# Mutating a minibinder against a response regulatory domain

The target is a response regulatory domain-containing protein from candidate phyla bacteria. Every structure and binding outcome here is computed, not measured.

Target sequence: MTLDDTTAARSRGAGLVLIADDTFDTRELYAMYLTQHGFAVLTVTDGEAAVETAVESRPDVIVLDFSMPRVDGIVATRRIKEHAQTRHIPVIIFTAFPHQAAQHSALEAGAAVFLTKPCLPEDLEATVRRLLDRRKDGR

Starting binder, 77 residues: SEENVSPEGREAFEKAKEHLESANLAAAFKIAFNSGLSPEDQVAVLEAFLDALEEKKGPIPPAEREFYLSVLRGLNQ

Backbone model:
């Protein structure tokens, strides 16, 4: 079997999105929605897996649950932003607890966007597309 | 809302109700989505489940209720 650029390009769809969330409903349902709407989606269940998968697969956007066991979304964001191969990838932080301190911590860690979950799936999609457009413009 | 479940949707709704005690919204969602029903009937089944769950376990946060319905509607568009 031959791996080539055509296979990689097809596998990304409108963009490759990584979703890290230890809650099945959030992880699976957002992934189903985005896939139906043209994205390729990878899912993982914790922050350590999120960092590892980000390095391996170089997604175009990363969506991280704020509260994950062992490596939470803030720590994962910092690790992604510290790694030369992934620091350019925009990170969306999701939280059920949108305290001002949580938003501050997420932005300090380097997150591009802070969203309260659950959000409407179309709002997540719009955010992902906006971040993808910014990447294309070199922002 | 159970009254909005079509005859075709009755089997799916009865199956979803098996998940009321556990409050397993994801299972009920999957039953509706994978049922083979029309989009309208799938939504009716999920709405009926949500109403039954609220009756049995108390109010569901409106944002959570809307999340499940929005995903189902979006998958059918």
């Amino acid at each position: 079997m031959t791996l080539d650029d055509t296979t990689a390009a097809r596998s990304r769809g409108a963009g490759l999105v990584l979703i890290a969330d230890d809650t099945f409903d959030t992880r699976e349902l957002y992934a189903m929605y985005l896939t139906q709407h043209g994205f390729a989606v990878l899912t993982v269940t914790d922050g350590e897996a999120a960092v590892e998968t980000a390095v391996e697969s170089r997604p175009d956007v990363i969506v991280l649950d704020f509260s994950m066991p062992r490596v939470d979304g803030i720590v994962a964001t910092r690790r992604i932003k510290e790694h030369a191969q992934t620091r350019h990838i925009p990170v969306i932080i999701f939280t059920a607890f949108p305290h001002q301190a949580a938003q501050h911590s997420a932005l300090e860690a380097g997150a591009a966007v802070f969203l309260t979950k659950p959000c409407l799936p179309e709002d997540l999609e719009a955010t992902v597309r906006r971040l993808l457009d910014r990447r294309k413009d070199g922002r | 809302s159970e009254e909005n479940v079509s005859p075709e949707g009755r089997e799916a709704f009865e199956k979803a109700k098996e998940h009321l005690e556990s409050a397993n919204l994801a299972a009920a969602f999957k039953i509706a989505f994978n049922s083979g029903l029309s989009p309208e009937d799938q939504v009716a089944v999920l709405e009926a489940f949500l109403d039954a769950l609220e009756e049995k376990k108390g109010p569901i946060p409106p944002a959570e209720r809307e999340f499940y319905l929005s995903v189902l509607r979006g998958l059918n568009q």

The binder meets the target with two helices. On helix 2, Ala26 and Lys30 lie against target Phe24, Phe29 against Leu29, and Phe33 against Met32. Lys30 also forms a salt bridge with target Glu28.

On helix 4, Phe67, Tyr68 and Val71 gather around target Leu29, and Tyr68 hydrogen-bonds to target Asp25. Glu66 meets target Leu120, Ser70 and Val71 meet Pro121, and Leu75 meets Met32 and Gln36. The backbone of Gly74 hydrogen-bonds to target His37.

Each design mutates the incumbent, the best binder so far, and is compared with it.

## 1. Phe29His

The predicted affinity of the Phe29His variant comes out far behind the incumbent's. The model cannot place this binder reliably. A smaller, more polar ring may cover hydrophobic target Leu29 less well in this setting.

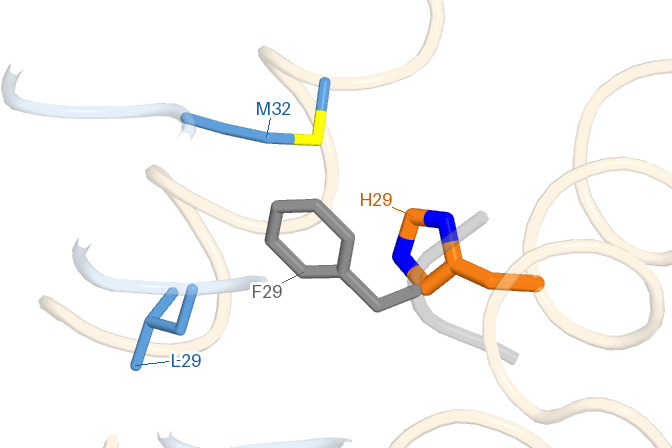
Phe29His near target Leu29 and Met32, with the old side chain gray, the new one orange and target residues blue. In every panel, a dashed line is a polar contact in that particular model; the text follows the consensus of the predictions, so the two can differ.

## 2. Ala63Met/Val71Tyr

Ala63Met/Val71Tyr is predicted to reduce affinity sharply, and the binder's position becomes uncertain. On helix 4, Ala63 only grazes target Pro118, whereas Val71 sits against target Leu29 and Pro121. Tyrosine could crowd that space, but methionine may share the blame.

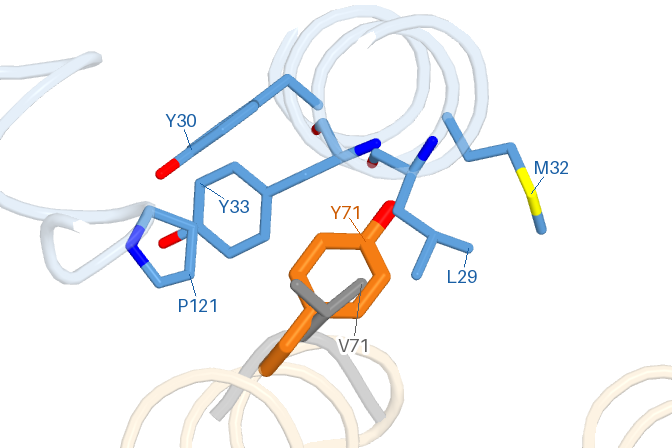
Val71Tyr laid onto the incumbent's pose, near target Leu29, Tyr33 and Pro121.

## 3. Ala26Arg

Ala26Arg presumably makes the binder inferior to the incumbent. No dependable pose emerges. A long, charged side chain plausibly fits poorly where alanine's methyl group meets the ring of target Phe24.

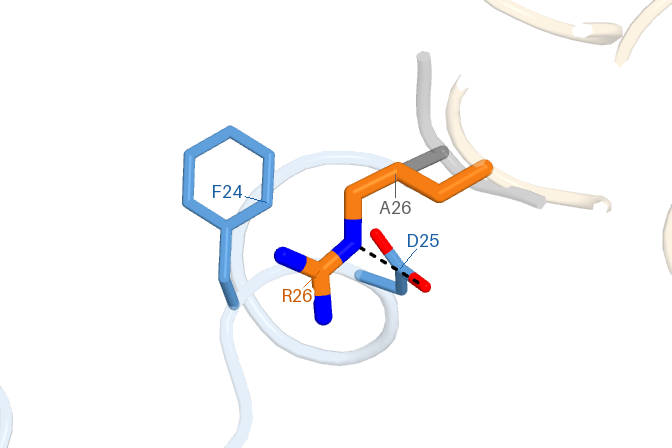
Ala26Arg near target Phe24 and Asp25.

## 4. Ala26Val

Predicted binding with Ala26Val improves. Valine keeps the contact with target Phe24 and also reaches Asp25 and Leu29, while binder Lys30 settles against target Glu28. A compact hydrophobic branch seems to fill space that alanine leaves empty. This design becomes the incumbent.

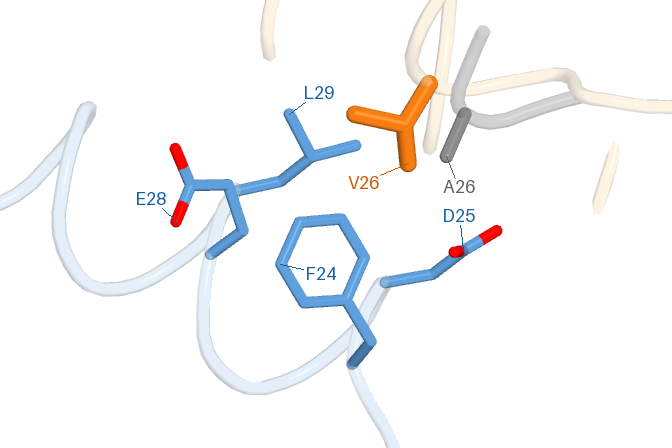
Ala26Val with target Phe24, Asp25, Glu28 and Leu29.

## 5. Lys30Arg/Ser70Ala

Carrying Lys30Arg/Ser70Ala, the binder is expected to attach more firmly. Arginine preserves the salt bridge to target Glu28 and extends to Met32. Alanine stays against target Pro121, and may suit both that nonpolar ring and its own helix better than serine. Binder Tyr68 loses its hydrogen bond to target Asp25. Both mutations carry forward, and their contributions cannot be separated.

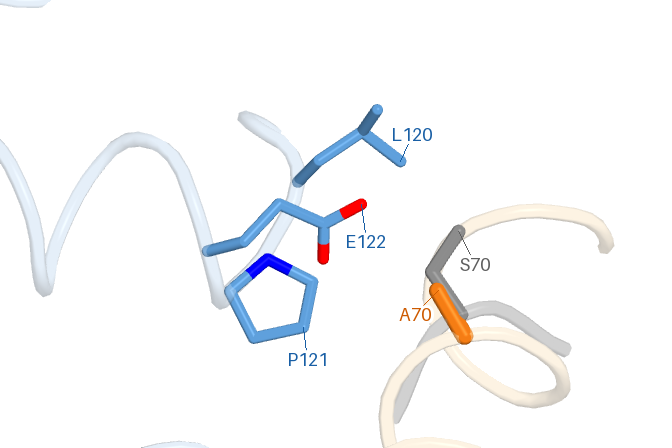
Ser70Ala beside target Leu120, Pro121 and Glu122.

## 6. Ala70Tyr

The Ala70Tyr variant falls well behind in computed affinity. The model finds no convincing arrangement for the complex. Since serine and alanine both fit against target Pro121, the likely problem is too little room for a large ring.

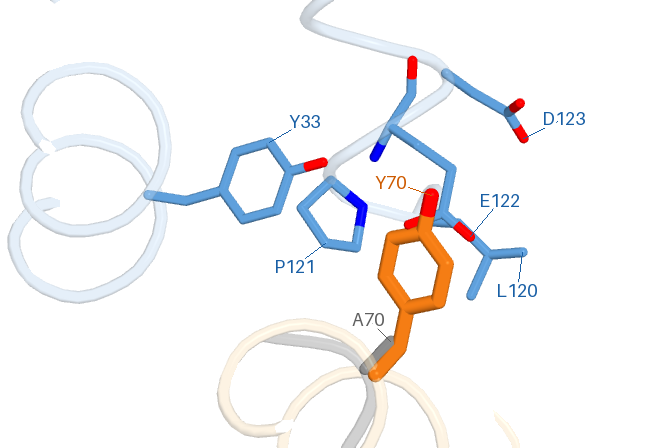
Ala70Tyr laid onto the incumbent's pose, near target Tyr33, Pro121 and Glu122.

## 7. Leu25Ile/Phe67Thr

Leu25Ile/Phe67Thr is predicted to weaken affinity greatly. Phe67 spans target Leu29, Tyr30, Pro118 and Pro121, but threonine merely brushes Tyr30, Pro118 and Cys119. On helix 2, isoleucine keeps only a faint version of leucine's contact with target Asp25. Binder Tyr68 regains its hydrogen bond to that aspartate, which apparently cannot make up for the lost packing.

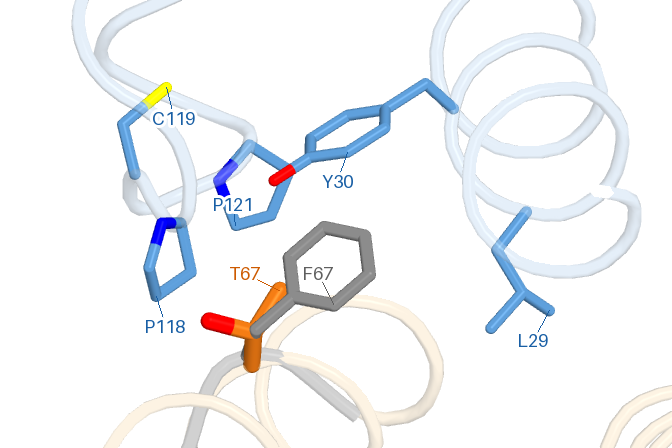
Phe67Thr with target Leu29, Tyr30, Pro118 and Pro121.

## 8. Val26Ala

Val26Ala presumably leaves the binder far inferior to the incumbent. Valine now touches target Phe24, Asp25, Glu28 and Leu29, and alanine retains only Asp25. Binder Phe33 replaces Arg30 against target Met32. This reversal supports the inference that valine's extra bulk matters.

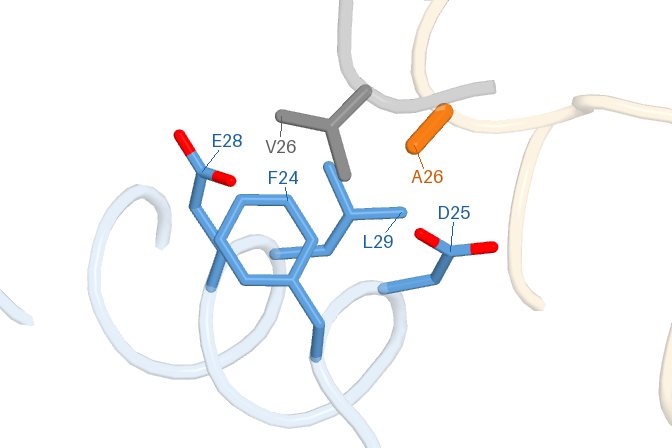
Val26Ala with target Phe24, Asp25, Glu28 and Leu29.

## 9. Asn24Ile/Val26Ile/Ala70Val

Modelled binding with Asn24Ile/Val26Ile/Ala70Val worsens considerably, and the pose is unresolved. Binder Asn24 lies in a loop without lasting target contact. The other mutations enlarge side chains already against target Phe24 and Pro121, respectively, so either could overfill its site.

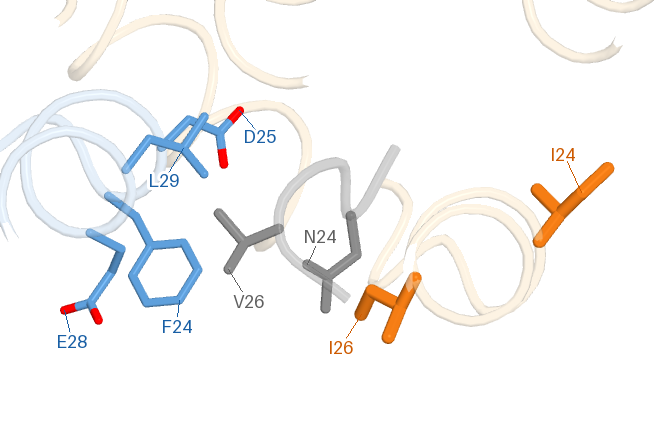
Val26Ile and Asn24Ile laid onto the incumbent's pose, near target Phe24, Asp25 and Leu29.

## 10. Glu66Asp/Leu75Phe

With Glu66Asp/Leu75Phe, the binder is expected to attach much less firmly. The shorter aspartate gives up a marginal contact with target Leu120. Phenylalanine keeps target Met32 and Gln36 and adds Tyr33, but leucine's backbone hydrogen bond to Gln36 disappears. So does the salt bridge from binder Arg30, suggesting a small shift across the interface.

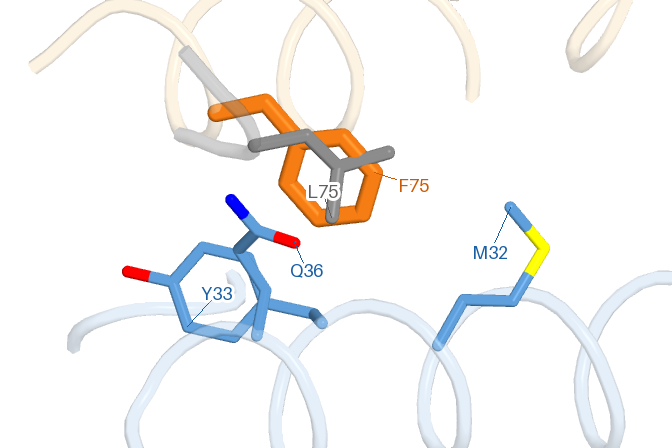
Leu75Phe with target Met32, Tyr33 and Gln36.

## 11. Leu25Val/Val71Leu

The Leu25Val/Val71Leu variant trails the incumbent badly in predicted affinity. It cannot be positioned with any certainty. Both mutations preserve hydrophobicity, so shape may be the issue: valine shortens the reach toward target Asp25, while leucine adds length beside target Leu29 and Pro121.

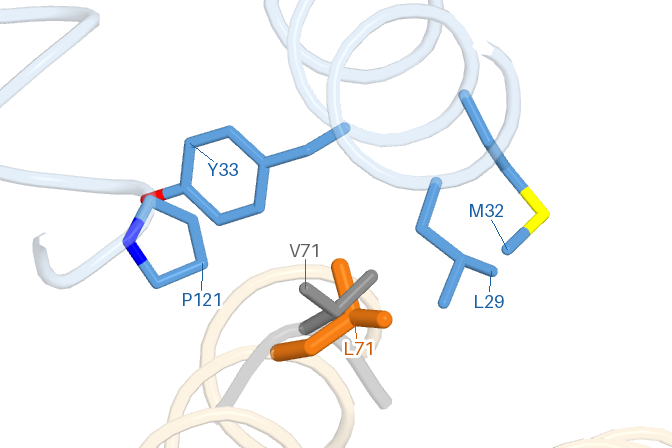
Val71Leu near target Leu29, Met32, Tyr33 and Pro121.

## 12. Arg30Met/Glu64Asp/Gly74Leu

Arg30Met/Glu64Asp/Gly74Leu is predicted to lower affinity steeply. No trustworthy pose remains. Methionine cannot form arginine's salt bridge to target Glu28, and leucine adds bulk where the glycine backbone approaches target His37. Glu64, on helix 4, only skims target Pro118. The cause cannot be assigned to one mutation.

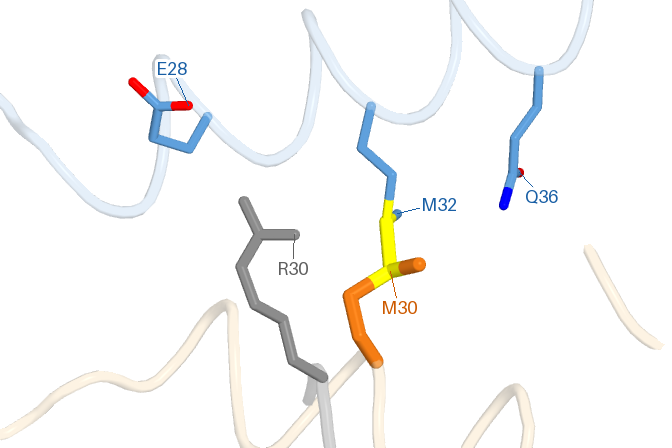
Arg30Met near target Glu28, Met32 and Gln36.

## 13. Leu25Met/Phe29His/Ala32Ile

Leu25Met/Phe29His/Ala32Ile presumably makes the binder superior to the incumbent. Methionine stays against target Asp25, and histidine keeps target Leu29 while releasing Met32. Binder position 32, on helix 2, has no steady target contact before or after. Binder Arg30 loses its salt bridge.

These contacts do not explain the gain. Phe29His alone fares badly in design 1, so its effect may depend on its neighbours, or the accompanying mutations may outweigh it. All three enter the incumbent.

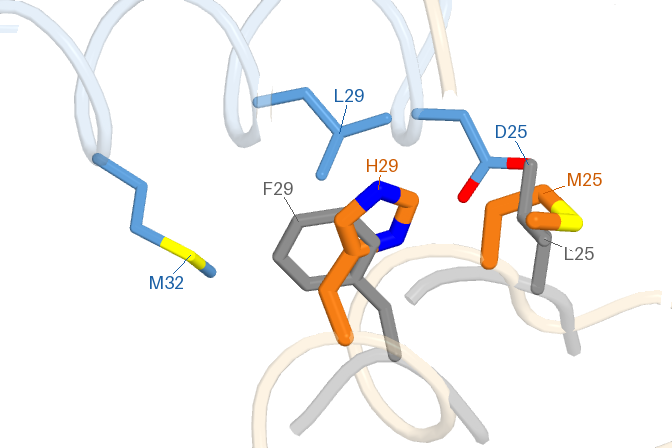
Phe29His and Leu25Met with target Asp25, Leu29 and Met32.

## 14. Val26Tyr/His29Met/Leu75Tyr

Computed binding with Val26Tyr/His29Met/Leu75Tyr worsens markedly. Tyr26 reaches target Met32 and forms a backbone hydrogen bond to target Asp25, while Met29 and Tyr75 keep their predecessors' partners. Binder Phe33 replaces Arg30 against target Met32, and Glu66 leans onto target Leu120. The contacts offer no clear explanation for the decline.

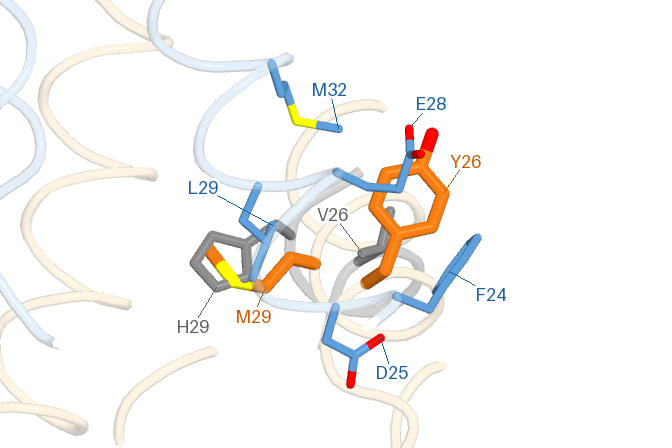
Val26Tyr and His29Met with target Phe24, Asp25, Leu29 and Met32.

## 15. Ala70Ile/Val71Ala

Carrying Ala70Ile/Val71Ala, the binder is predicted to hold on far less firmly. Its placement is unreliable. Moving bulk one position along helix 4 could both crowd target Pro121 and leave a gap beside target Leu29.

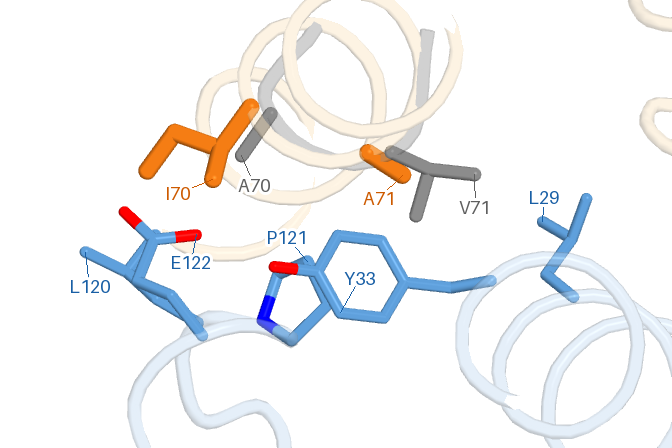
Ala70Ile and Val71Ala laid onto the incumbent's pose, near target Leu29, Tyr33 and Pro121.

## 16. Glu66Ser/Tyr68Ile/Val71Ile

The expected affinity of Glu66Ser/Tyr68Ile/Val71Ile comes out far behind. Serine loses the faint contact with target Leu120, and Ile68 scarcely reaches target Leu29, where tyrosine rests. Ile71 adds target Tyr33 to valine's partners, and binder Val26 gains target Met32, but Leu75 loses its backbone hydrogen bond to target Gln36. Poorer coverage of Leu29 may contribute.

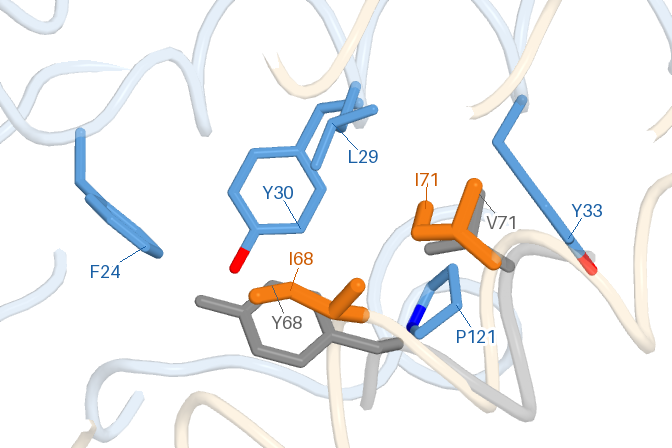
Val71Ile and Tyr68Ile with target Leu29, Tyr33 and Pro121.

## 17. Phe67Tyr/Ala70Leu/Val71Phe

Phe67Tyr/Ala70Leu/Val71Phe is predicted to reduce affinity substantially. Tyr67 keeps target Tyr30 and Pro118 but loses Leu29 and Pro121. Leu70 trades target Pro121 for Leu120, and Phe71 adds target Tyr30 and Tyr33. Binder Leu75 also gains Tyr33 but loses its hydrogen bond to target Gln36. The combined bulk may push helix 4 out of its close fit.

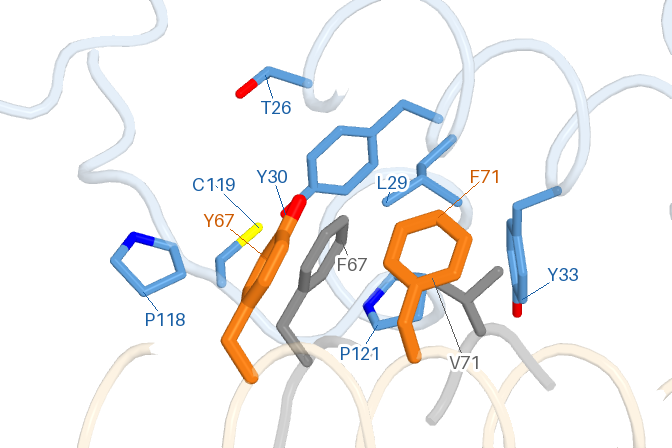
Phe67Tyr and Val71Phe with target Leu29, Tyr30, Tyr33 and Pro121.

## The resulting binder

Design 13 is the best overall, carrying Leu25Met/Ala26Val/Phe29His/Lys30Arg/Ala32Ile/Ser70Ala. It is predicted to bind far better than the start, with a confidently modelled interface.

Final sequence: SEENVSPEGREAFEKAKEHLESANMVAAHRIIFNSGLSPEDQVAVLEAFLDALEEKKGPIPPAEREFYLAVLRGLNQ

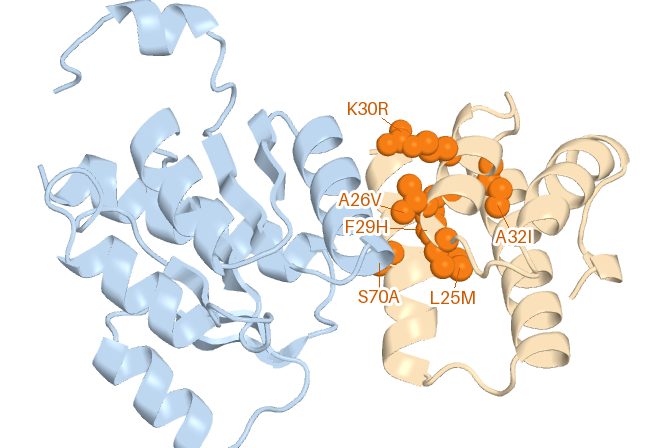
The final complex, with the target pale blue, the binder pale orange and side chains that differ from the start as orange spheres.

## What the target wants

The predictions favor close, mostly hydrophobic packing around target Leu29 and Pro121. The clearest preferences are valine at binder position 26, against target Phe24 and Leu29, and a small residue such as alanine at position 70. Avoid alanine or arginine at 26 and tyrosine at 70.

They also favor keeping binder Phe67 and Tyr68 as aromatic cover for target Leu29, compact Val71 beside them, and Gly74 and Leu75 where the backbone bonds to target His37 and Gln36. Every design altering these fares much worse, though always with other mutations present.

On helix 2, the favored combination is flexible Met25 against target Asp25, His29 against Leu29 and long Arg30 against Met32, with Ile32 making no steady contact. Histidine is supported only in that company, and the salt bridge to target Glu28 appears dispensable. Above all, avoid adding bulk to helix 4 merely to reach more target residues, since the predictions seem to reward fit over size.